# Designing a minibinder for a flavodoxin-like protein

The target is a flavodoxin-like domain-containing protein from Lactobacillaceae.

Target sequence: MKILITYTSMTGRNEKIAKYLADYLEKNDADVALEQIIDTDAYELSEYDAVIVDTYTYNDGEVPEEAQDFYEDLADVDLERTKFTVLGSSSKGHIHFGRAVDYFTMRLNSSNGEQVADSVKIDQDPDEDDLKRVRTLGDYVMKSLK

Starting binder: NERARRRRRKRFLKMLLRMAKVLGEDQSEVLEYLLQKFHGDGKAGFAELEKYMKENPELFKDVEEENEKEKKEDEAADAAEQ

A model of the two together, with the target as the first chain:
Amino acid sequence: MKILITYTSMTGRNEKIAKYLADYLEKNDADVALEQIIDTDAYELSEYDAVIVDTYTYNDGEVPEEAQDFYEDLADVDLERTKFTVLGSSSKGHIHFGRAVDYFTMRLNSSNGEQVADSVKIDQDPDEDDLKRVRTLGDYVMKSLK
Amino acid sequence: NERARRRRRKRFLKMLLRMAKVLGEDQSEVLEYLLQKFHGDGKAGFAELEKYMKENPELFKDVEEENEKEKKEDEAADAAEQ
Repeated sequence: MKILITYTSMTGRNEKIAKYLADYLEKNDADVALEQIIDTDAYELSEYDAVIVDTYTYNDGEVPEEAQDFYEDLADVDLERTKFTVLGSSSKGHIHFGRAVDYFTMRLNSSNGEQVADSVKIDQDPDEDDLKRVRTLGDYVMKSLK
Repeated sequence: NERARRRRRKRFLKMLLRMAKVLGEDQSEVLEYLLQKFHGDGKAGFAELEKYMKENPELFKDVEEENEKEKKEDEAADAAEQ
């Protein structure tokens, strides 16, 4: 089972969350690729059994600038029921908490992806309840692939 | 061409992300300032980033080295597409 986790992180917070989830999935026998969104080609997502997007929300509730090319390219692909979910943590002080998570979820759905776990929005650094939600998200992804 | 423009934009954004990682969360105002320079004009934003890095050379030494490496890669890719 091959899972892509693609993330973007300004100061490291979402990178740590993505690595935590990758380690959790690997402990449960997944083959996990971990990439930054700026280096991820939307046209190659169907090569994975599942795709997990981990993003912060920029400023006015926007998709981060370094993820915009990926986000735009997703509109031009047919994901053919590629399984997906989305999560992320946002920096303190932004107006629209976690809206980029919603934008990616909607885009992946409209491009024929199959959402297999409820998205997870984390405020700042994850606490233990947040990490439990991240693990639960991983469990649903794994269940969808079995 | 569009590929060359995307490569240059990608290099600029990678440099900005590397600078953000060096500056950390405690420098959020500087980070927002640098991001605004990118949104206004890629050329102006790039010049401002280079100026800031030159004023703080020990802090950004590794960032500048990676930028020069990627610049050469972009120039080679541009030439190959001509």

Every structure and outcome here comes from computer prediction rather than laboratory measurement.

## Step 1: L13A and E25M

In the binder's first helix, L13 rests against target E65 and E66, while E25 touches target T11 and forms a salt bridge with target R13. Does L13A with E25M enhance predicted affinity over the starting design?

Prediction: No, it is diminished. No reliable pose emerges, so we keep the starting design. Alanine offers less packing surface and methionine cannot form a salt bridge; either change could be responsible.

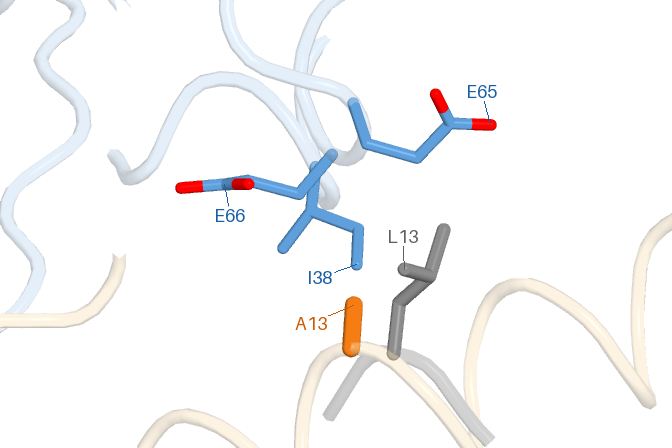
L13A near target I38, E65 and E66, with the old side chain gray, the new one orange and target residues blue. These views use one predicted model apiece and draw its polar contacts as dashes; the discussion ignores those that don't recur across predictions.

## Step 2: R6V and A20P

Binder R6 lies against target D69 and pairs with target D73. Farther along the same helix, A20 touches target M10. If we make R6V and A20P, do we lose affinity?

Prediction: Yes, affinity falls, and the binder's placement becomes uncertain. Valine removes a positive charge facing acidic residues, and proline, lacking a backbone NH, may disrupt the helix.

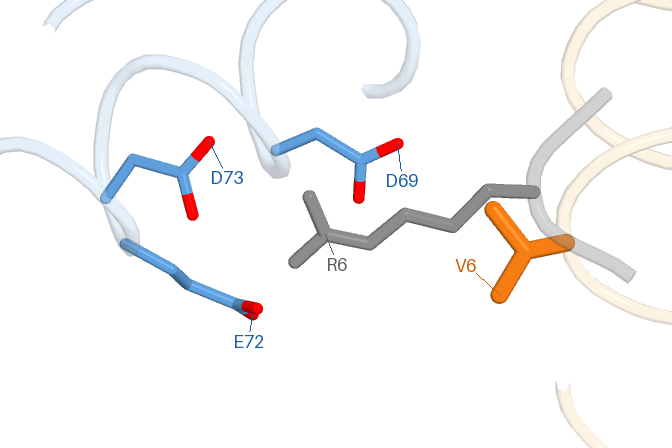
R6V beside target D69, E72 and D73.

## Step 3: D26K and H39E

Binder D26 has no lasting target contact, while the loop residue H39 leans on target E65. Is the variant with D26K and H39E expected to bind worse than the starting design?

Prediction: No, they are comparable, and neither substitution is kept. K26 also makes no lasting contact. E39 puts a negative charge near target E65, but any repulsion appears small or offset.

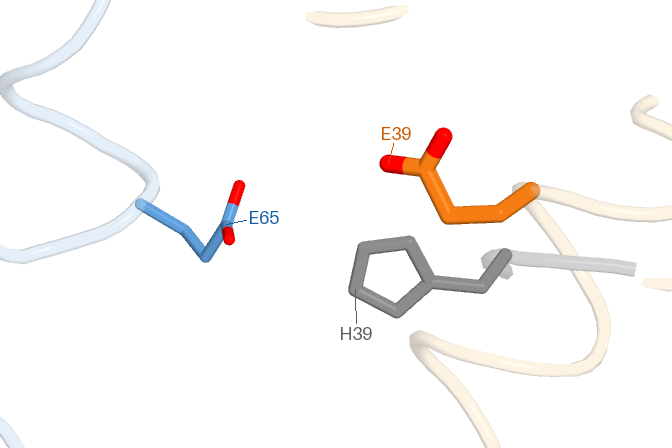
H39E and target E65.

## Step 4: R6Q and K10G

Binder R6 meets target D69 and D73. One turn later, K10 touches target I38 and forms a salt bridge with target D39. Do R6Q and K10G enhance affinity?

Prediction: No, it is diminished, with no dependable pose. Two positive charges leave an acidic surface at once, and glycine may also loosen the helix. The starting design stays.

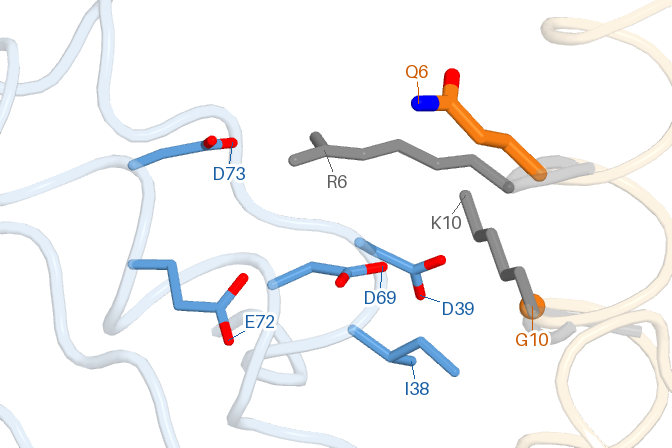
R6Q and K10G with target I38, D39, D69, E72 and D73.

## Step 5: F38Y and G42Q

Binder F38, in the loop, packs against target E65. G42, in the third helix, has no regular target partner. If we make F38Y and G42Q, do we lose affinity?

Prediction: No, we gain it, and this becomes the best design so far. Neither new residue holds a steady contact in this model, so contacts do not explain the gain. Glutamine might stabilize the helix better than glycine.

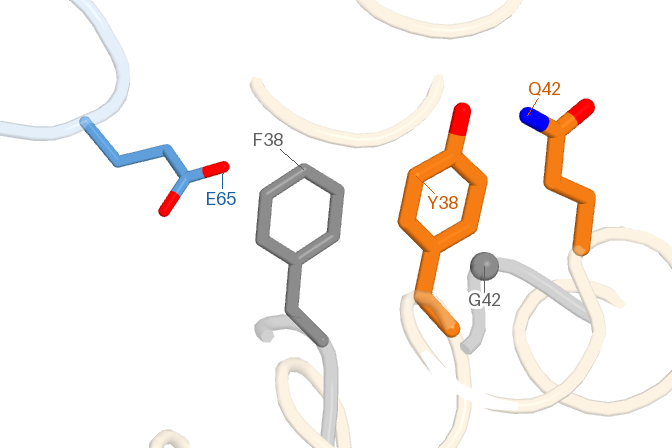
F38Y and G42Q near target E65.

## Step 6: E25F and L31M

Binder E25 touches target T11 and pairs with target R13, while L31, in the second helix, only grazes target M10. With E25F and L31M, is binding worse than in the best design so far?

Prediction: Yes, worse. The pose is unresolved and both are dropped. As in step 1, a hydrophobic residue replaces the partner of target R13. The salt bridge may matter, though a second substitution clouds each case.

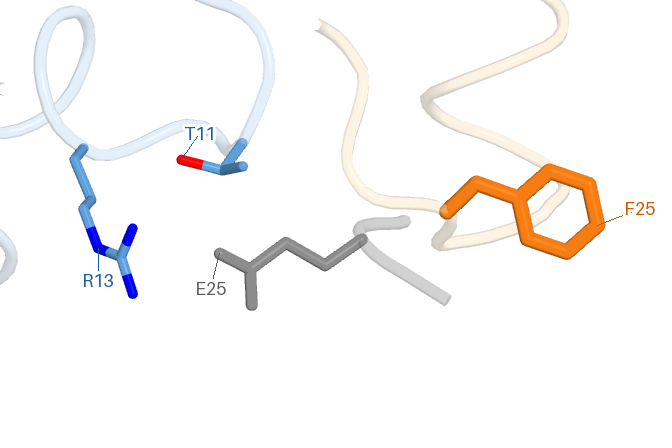
E25F beside target T11 and R13.

## Step 7: L13N and G24R

Binder L13 sits against target E65 and E66, and G24, late in the first helix, has no persistent contact. Do L13N and G24R enhance affinity over the best design so far?

Prediction: Yes, greatly, and both are carried forward. N13 keeps the same neighbors, and its polar amide may suit them better than leucine. R24 reaches target T11 and G12 and pairs with target E15, plausibly adding an anchor. The gain comes even though binder R9, K10 and K21 lose salt bridges to target E65, D39 and E15, respectively.

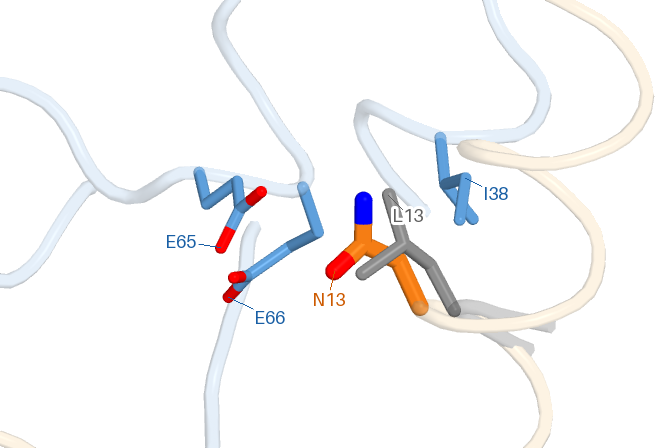
L13N with target I38, E65 and E66.

## Step 8: K14E, L17V and Y38D

Binder K14 touches target I38 and pairs with target D39, and L17 nestles against target M10, I38 and E66. Binder Y38 now hydrogen-bonds to target E65. If we make K14E, L17V and Y38D, do we lose affinity?

Prediction: Yes, affinity falls sharply. No reliable pose remains, and all three are discarded. Two new carboxylates would face acidic residues, probably repelling them, while valine has less reach than leucine.

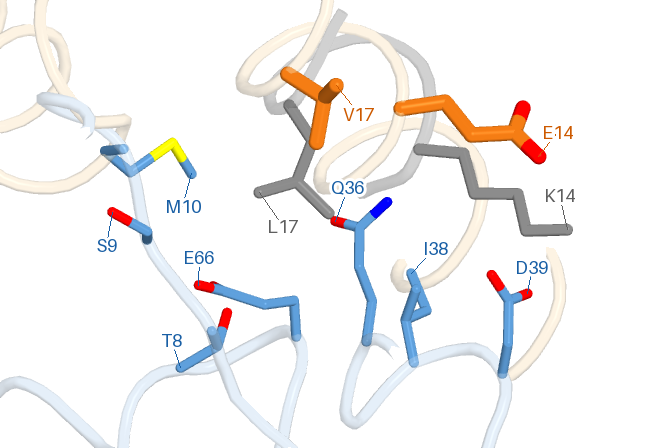
L17V and K14E near target M10, I38, D39 and E66.

## Step 9: H39P and P57A

Binder H39 now rests on target Y58, while P57, in the fourth helix, has no stable target contact. Is the variant with H39P and P57A worse at binding than the best design so far?

Prediction: Yes, much worse, and it is set aside. The binder shifts position, and neither new residue holds on to the target. Losing the Y58 contact could contribute, but so could a change in the binder's shape from P57A.

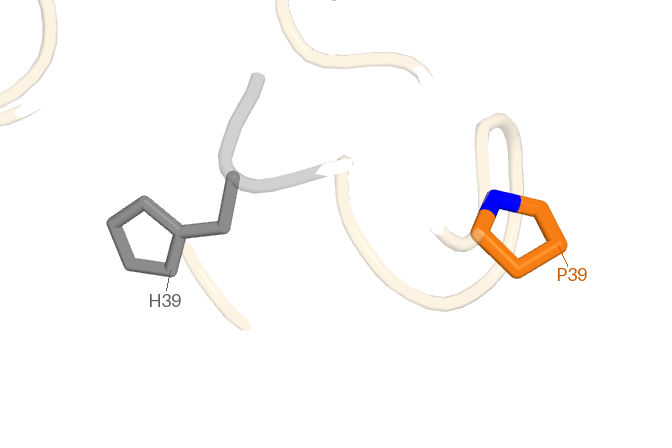
H39P, with no target residue close enough to draw.

## Step 10: R6H, K21Y and R24E

Binder R6 now forms salt bridges with target D69, E72 and D73. K21 brushes target E15, while R24 pairs with it and lies on target T11 and G12. Do R6H, K21Y and R24E enhance affinity?

Prediction: No, it is greatly diminished, and the model cannot place the binder with confidence. Histidine is mostly neutral, tyrosine is uncharged, and E24 would face another glutamate. Charge matching probably suffers at both ends of the helix, and none is kept.

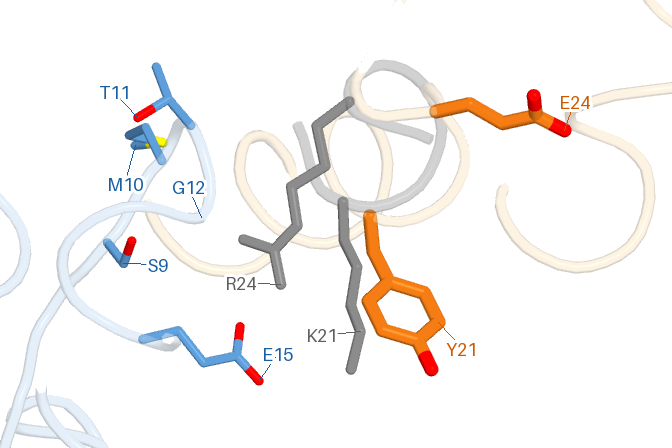
K21Y and R24E near target M10, T11, G12 and E15.

## Step 11: R24G and H39E

Binder R24 engages target T11, G12 and E15, and H39 touches target Y58. If we make R24G and H39E, do we lose affinity?

Prediction: Yes, a great deal, so both are dropped. G24 makes no lasting contact. E39 touches target N59 and hydrogen-bonds to target H94, and binder Q42 gains contacts with target Y58 and E65, yet these do not compensate. Since H39E was tolerated in step 3, losing the arginine is the likelier cause.

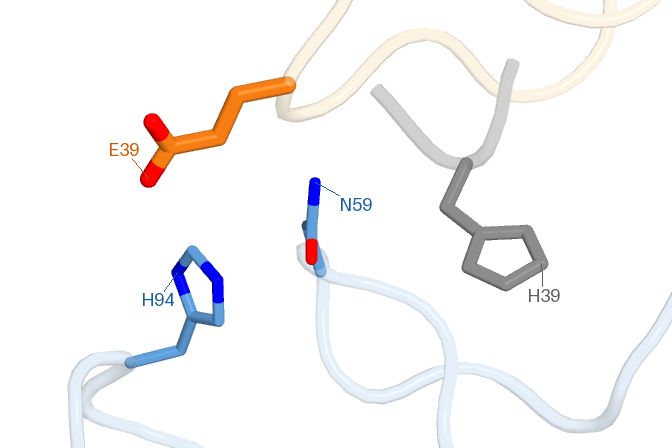
H39E with target N59 and H94.

## Step 12: H39P and G45M

Binder H39 lies against target Y58, and G45, in the third helix, has no consistent partner. Is the variant with H39P and G45M worse at binding than the best design so far?

Prediction: No, it is better, and both are adopted. P39 forms a backbone-to-backbone hydrogen bond with target D60, and M45 grazes target Y58. Binder R24 gains a hydrogen bond to the backbone of target M10, and binder L31 settles on target M10 and T11. Meanwhile, binder L17 and L35 leave M10, and R6 loses its salt bridge to target D69.

H39P also appeared in step 9, so its effect seems to depend on the accompanying substitution. Here proline may shape the loop while methionine firms up the next helix.

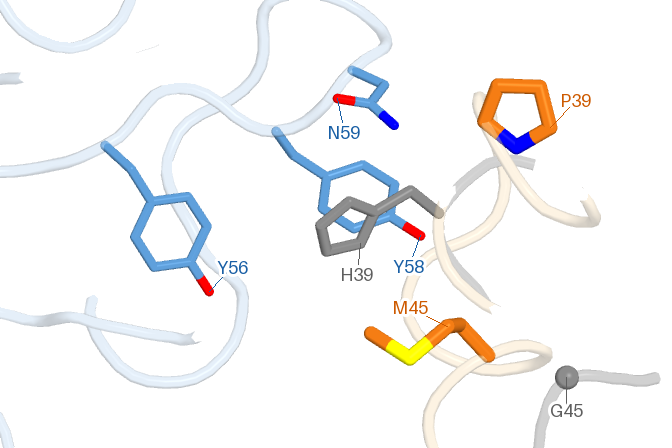
H39P and G45M near target Y56, Y58 and N59.

## Step 13: R9L and K14Q

Binder R9 pairs with target D69, while K14 pairs with target D39 and touches target I38. Do R9L and K14Q enhance affinity over the best design so far?

Prediction: No, it is greatly diminished, leaving no trustworthy pose, and neither is kept. Leucine and glutamine cannot form salt bridges, which suggests that bulk or polarity does not replace charge in at least one of these positions.

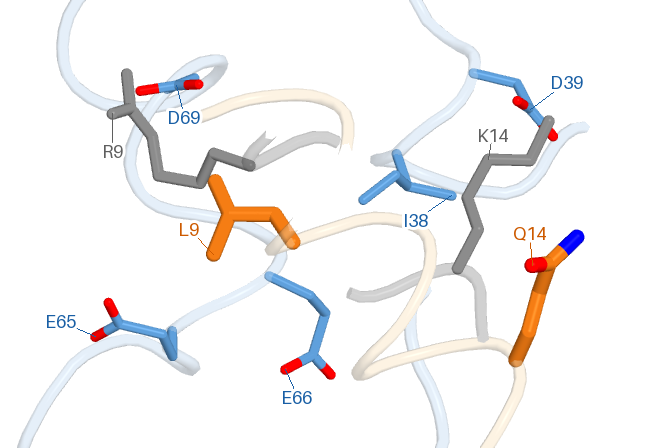
K14Q and R9L with target I38, D39, E65, E66 and D69.

## Step 14: R6E and R9Q

Binder R6 touches target D69 and pairs with target D73, while R9 forms a salt bridge with D69. If we make R6E and R9Q, do we lose affinity?

Prediction: Yes, affinity drops steeply and the pose becomes uncertain, so both arginines stay. Reversing one charge and removing the other probably turns attraction to this acidic helix into repulsion.

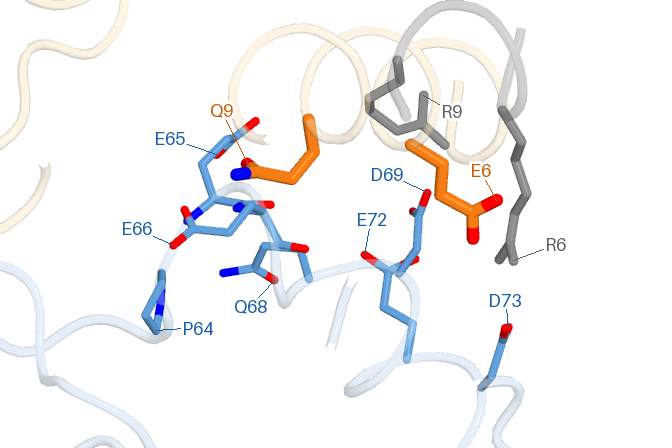
R6E and R9Q facing target E65, D69, E72 and D73.

## Step 15: R24D, E32D and Q42N

Binder R24 contacts target M10, T11, G12 and E15, and E32 skims target T11 and R13. Binder Q42 now packs against target Y58, P64 and E65 and hydrogen-bonds to the backbone of target V63 and E65. Do R24D, E32D and Q42N make binding worse?

Prediction: Yes, far worse, with no settled pose, and none is retained. All three side chains get shorter. D24 would likely repel target E15, and N42 may not reach the backbone that glutamine does.

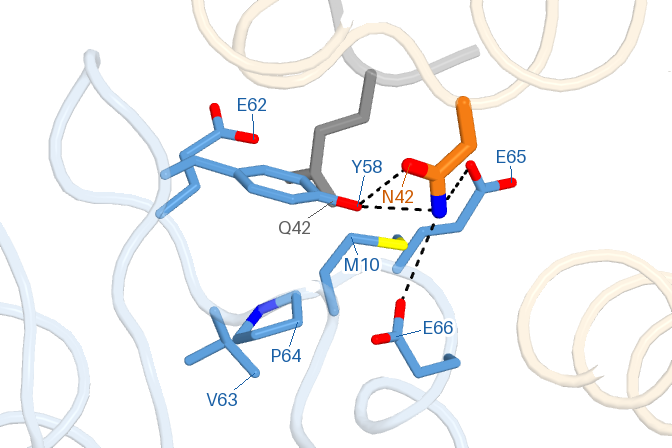
Q42N near target Y58, V63, P64 and E65.

## Step 16: M19A, K54E and A76K

Binder M19, K54 and A76 lie in the first, third and fourth helices, and none steadily touches the target. Do M19A, K54E and A76K enhance affinity over the best design so far?

Prediction: Yes, it is enhanced, and all three are carried forward. The new residues make no steady contact either. Binder L35 and M45 now pack on target M10, while binder A20 eases off it and Q42 leaves target P64. The benefit is presumably indirect, perhaps through how the helices settle together.

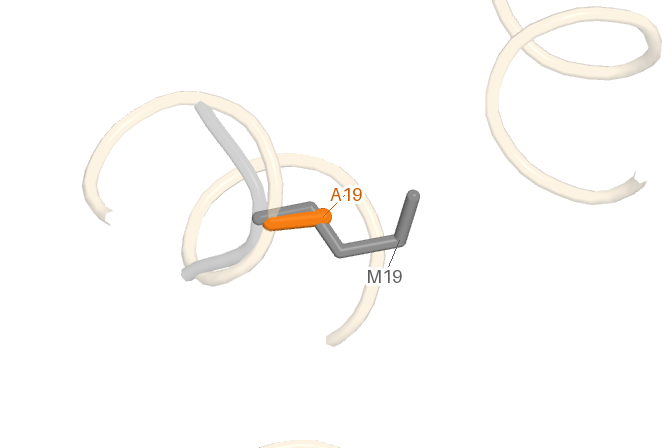
M19A, with no target residue near enough to show.

## Step 17: R6H and A20K

Binder R6 rests on target D69 and pairs with target D73, while A20 has only a glancing contact with target M10. If we make R6H and A20K, do we lose affinity?

Prediction: Yes, by a wide margin, so neither is kept. K20 packs on target M10 and pairs with target E66, but H6 merely brushes target D69 and the D73 salt bridge is gone. Binder Q42 trades its hydrogen bond to target Y56 for contacts with target V63 and P64. A new salt bridge apparently need not make up for a lost one, though lysine may also crowd the site.

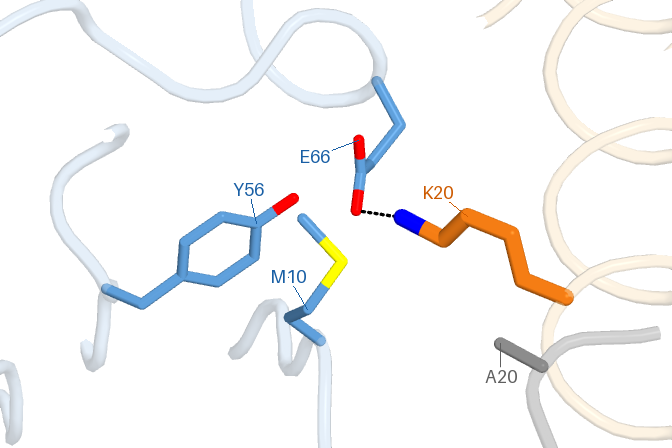
A20K with target M10, Y56 and E66.

## Step 18: R6P, K14R and L17K

Binder R6 pairs with target D73 and K14 with target D39, while L17 packs against target I38 and E66. With R6P, K14R and L17K, is binding worse than in the best design so far?

Prediction: Yes, much worse. No credible pose forms, and all three are dropped. R14 keeps its charge, but proline removes a salt bridge and may distort the helix, and K17 brings a charge beside the hydrophobic target I38.

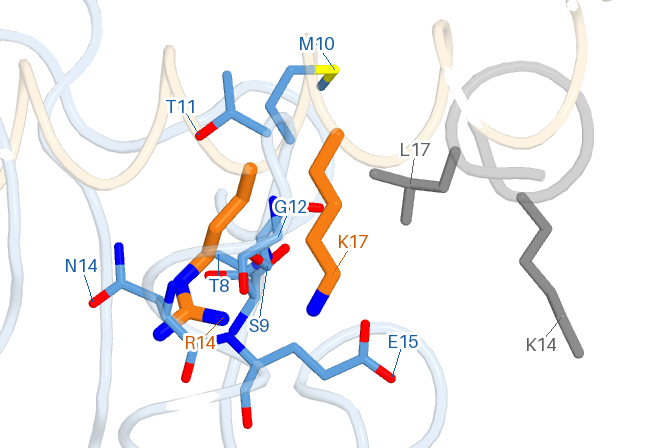
L17K and K14R near target M10, T11, G12 and E15.

## The final design

The overall best comes from step 16 and is predicted to bind far better than the start, with a confidently modelled interface. It carries L13N, M19A, G24R, F38Y, H39P, G42Q, G45M, K54E and A76K.

Final binder: NERARRRRRKRFNKMLLRAAKVLREDQSEVLEYLLQKYPGDQKAMFAELEKYMEENPELFKDVEEENEKEKKEDEKADAAEQ

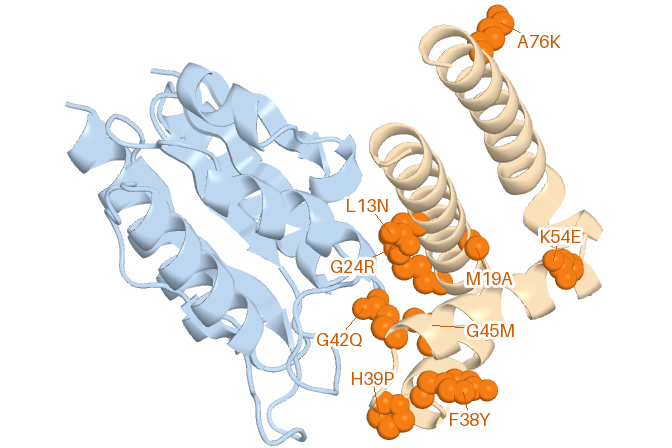
The whole final complex, with the target pale blue, the binder pale orange and the side chains that differ from the start as orange spheres.

## What does this target want from a binder?

Substitutions always came in groups, so each position's role is an inference. The predictions favor long, positive side chains along the binder's first helix: R6 for target D73, R9 for D69, K14 for D39, and K21 and R24 for E15. R24 also grips the target loop from M10 to G12.

They favor hydrophobic packing as well, with binder L17 on target I38 and binder L31, L35, M45 and F46 around target M10. Polar groups complete the modelled interface. Binder N13 sits against target E66, Q42 hydrogen-bonds to target Y56 and the backbone of E65, and backbone hydrogen bonds link binder L35, Y38 and P39 to target N59, Y58 and D60, respectively.

The predictions disfavor removing or reversing the positive charge at binder positions 6, 9, 14 and 24. Variants with proline in the first helix, a shorter or charged residue at 17, asparagine at 42 or a hydrophobic residue at 25 also fare worse in the models.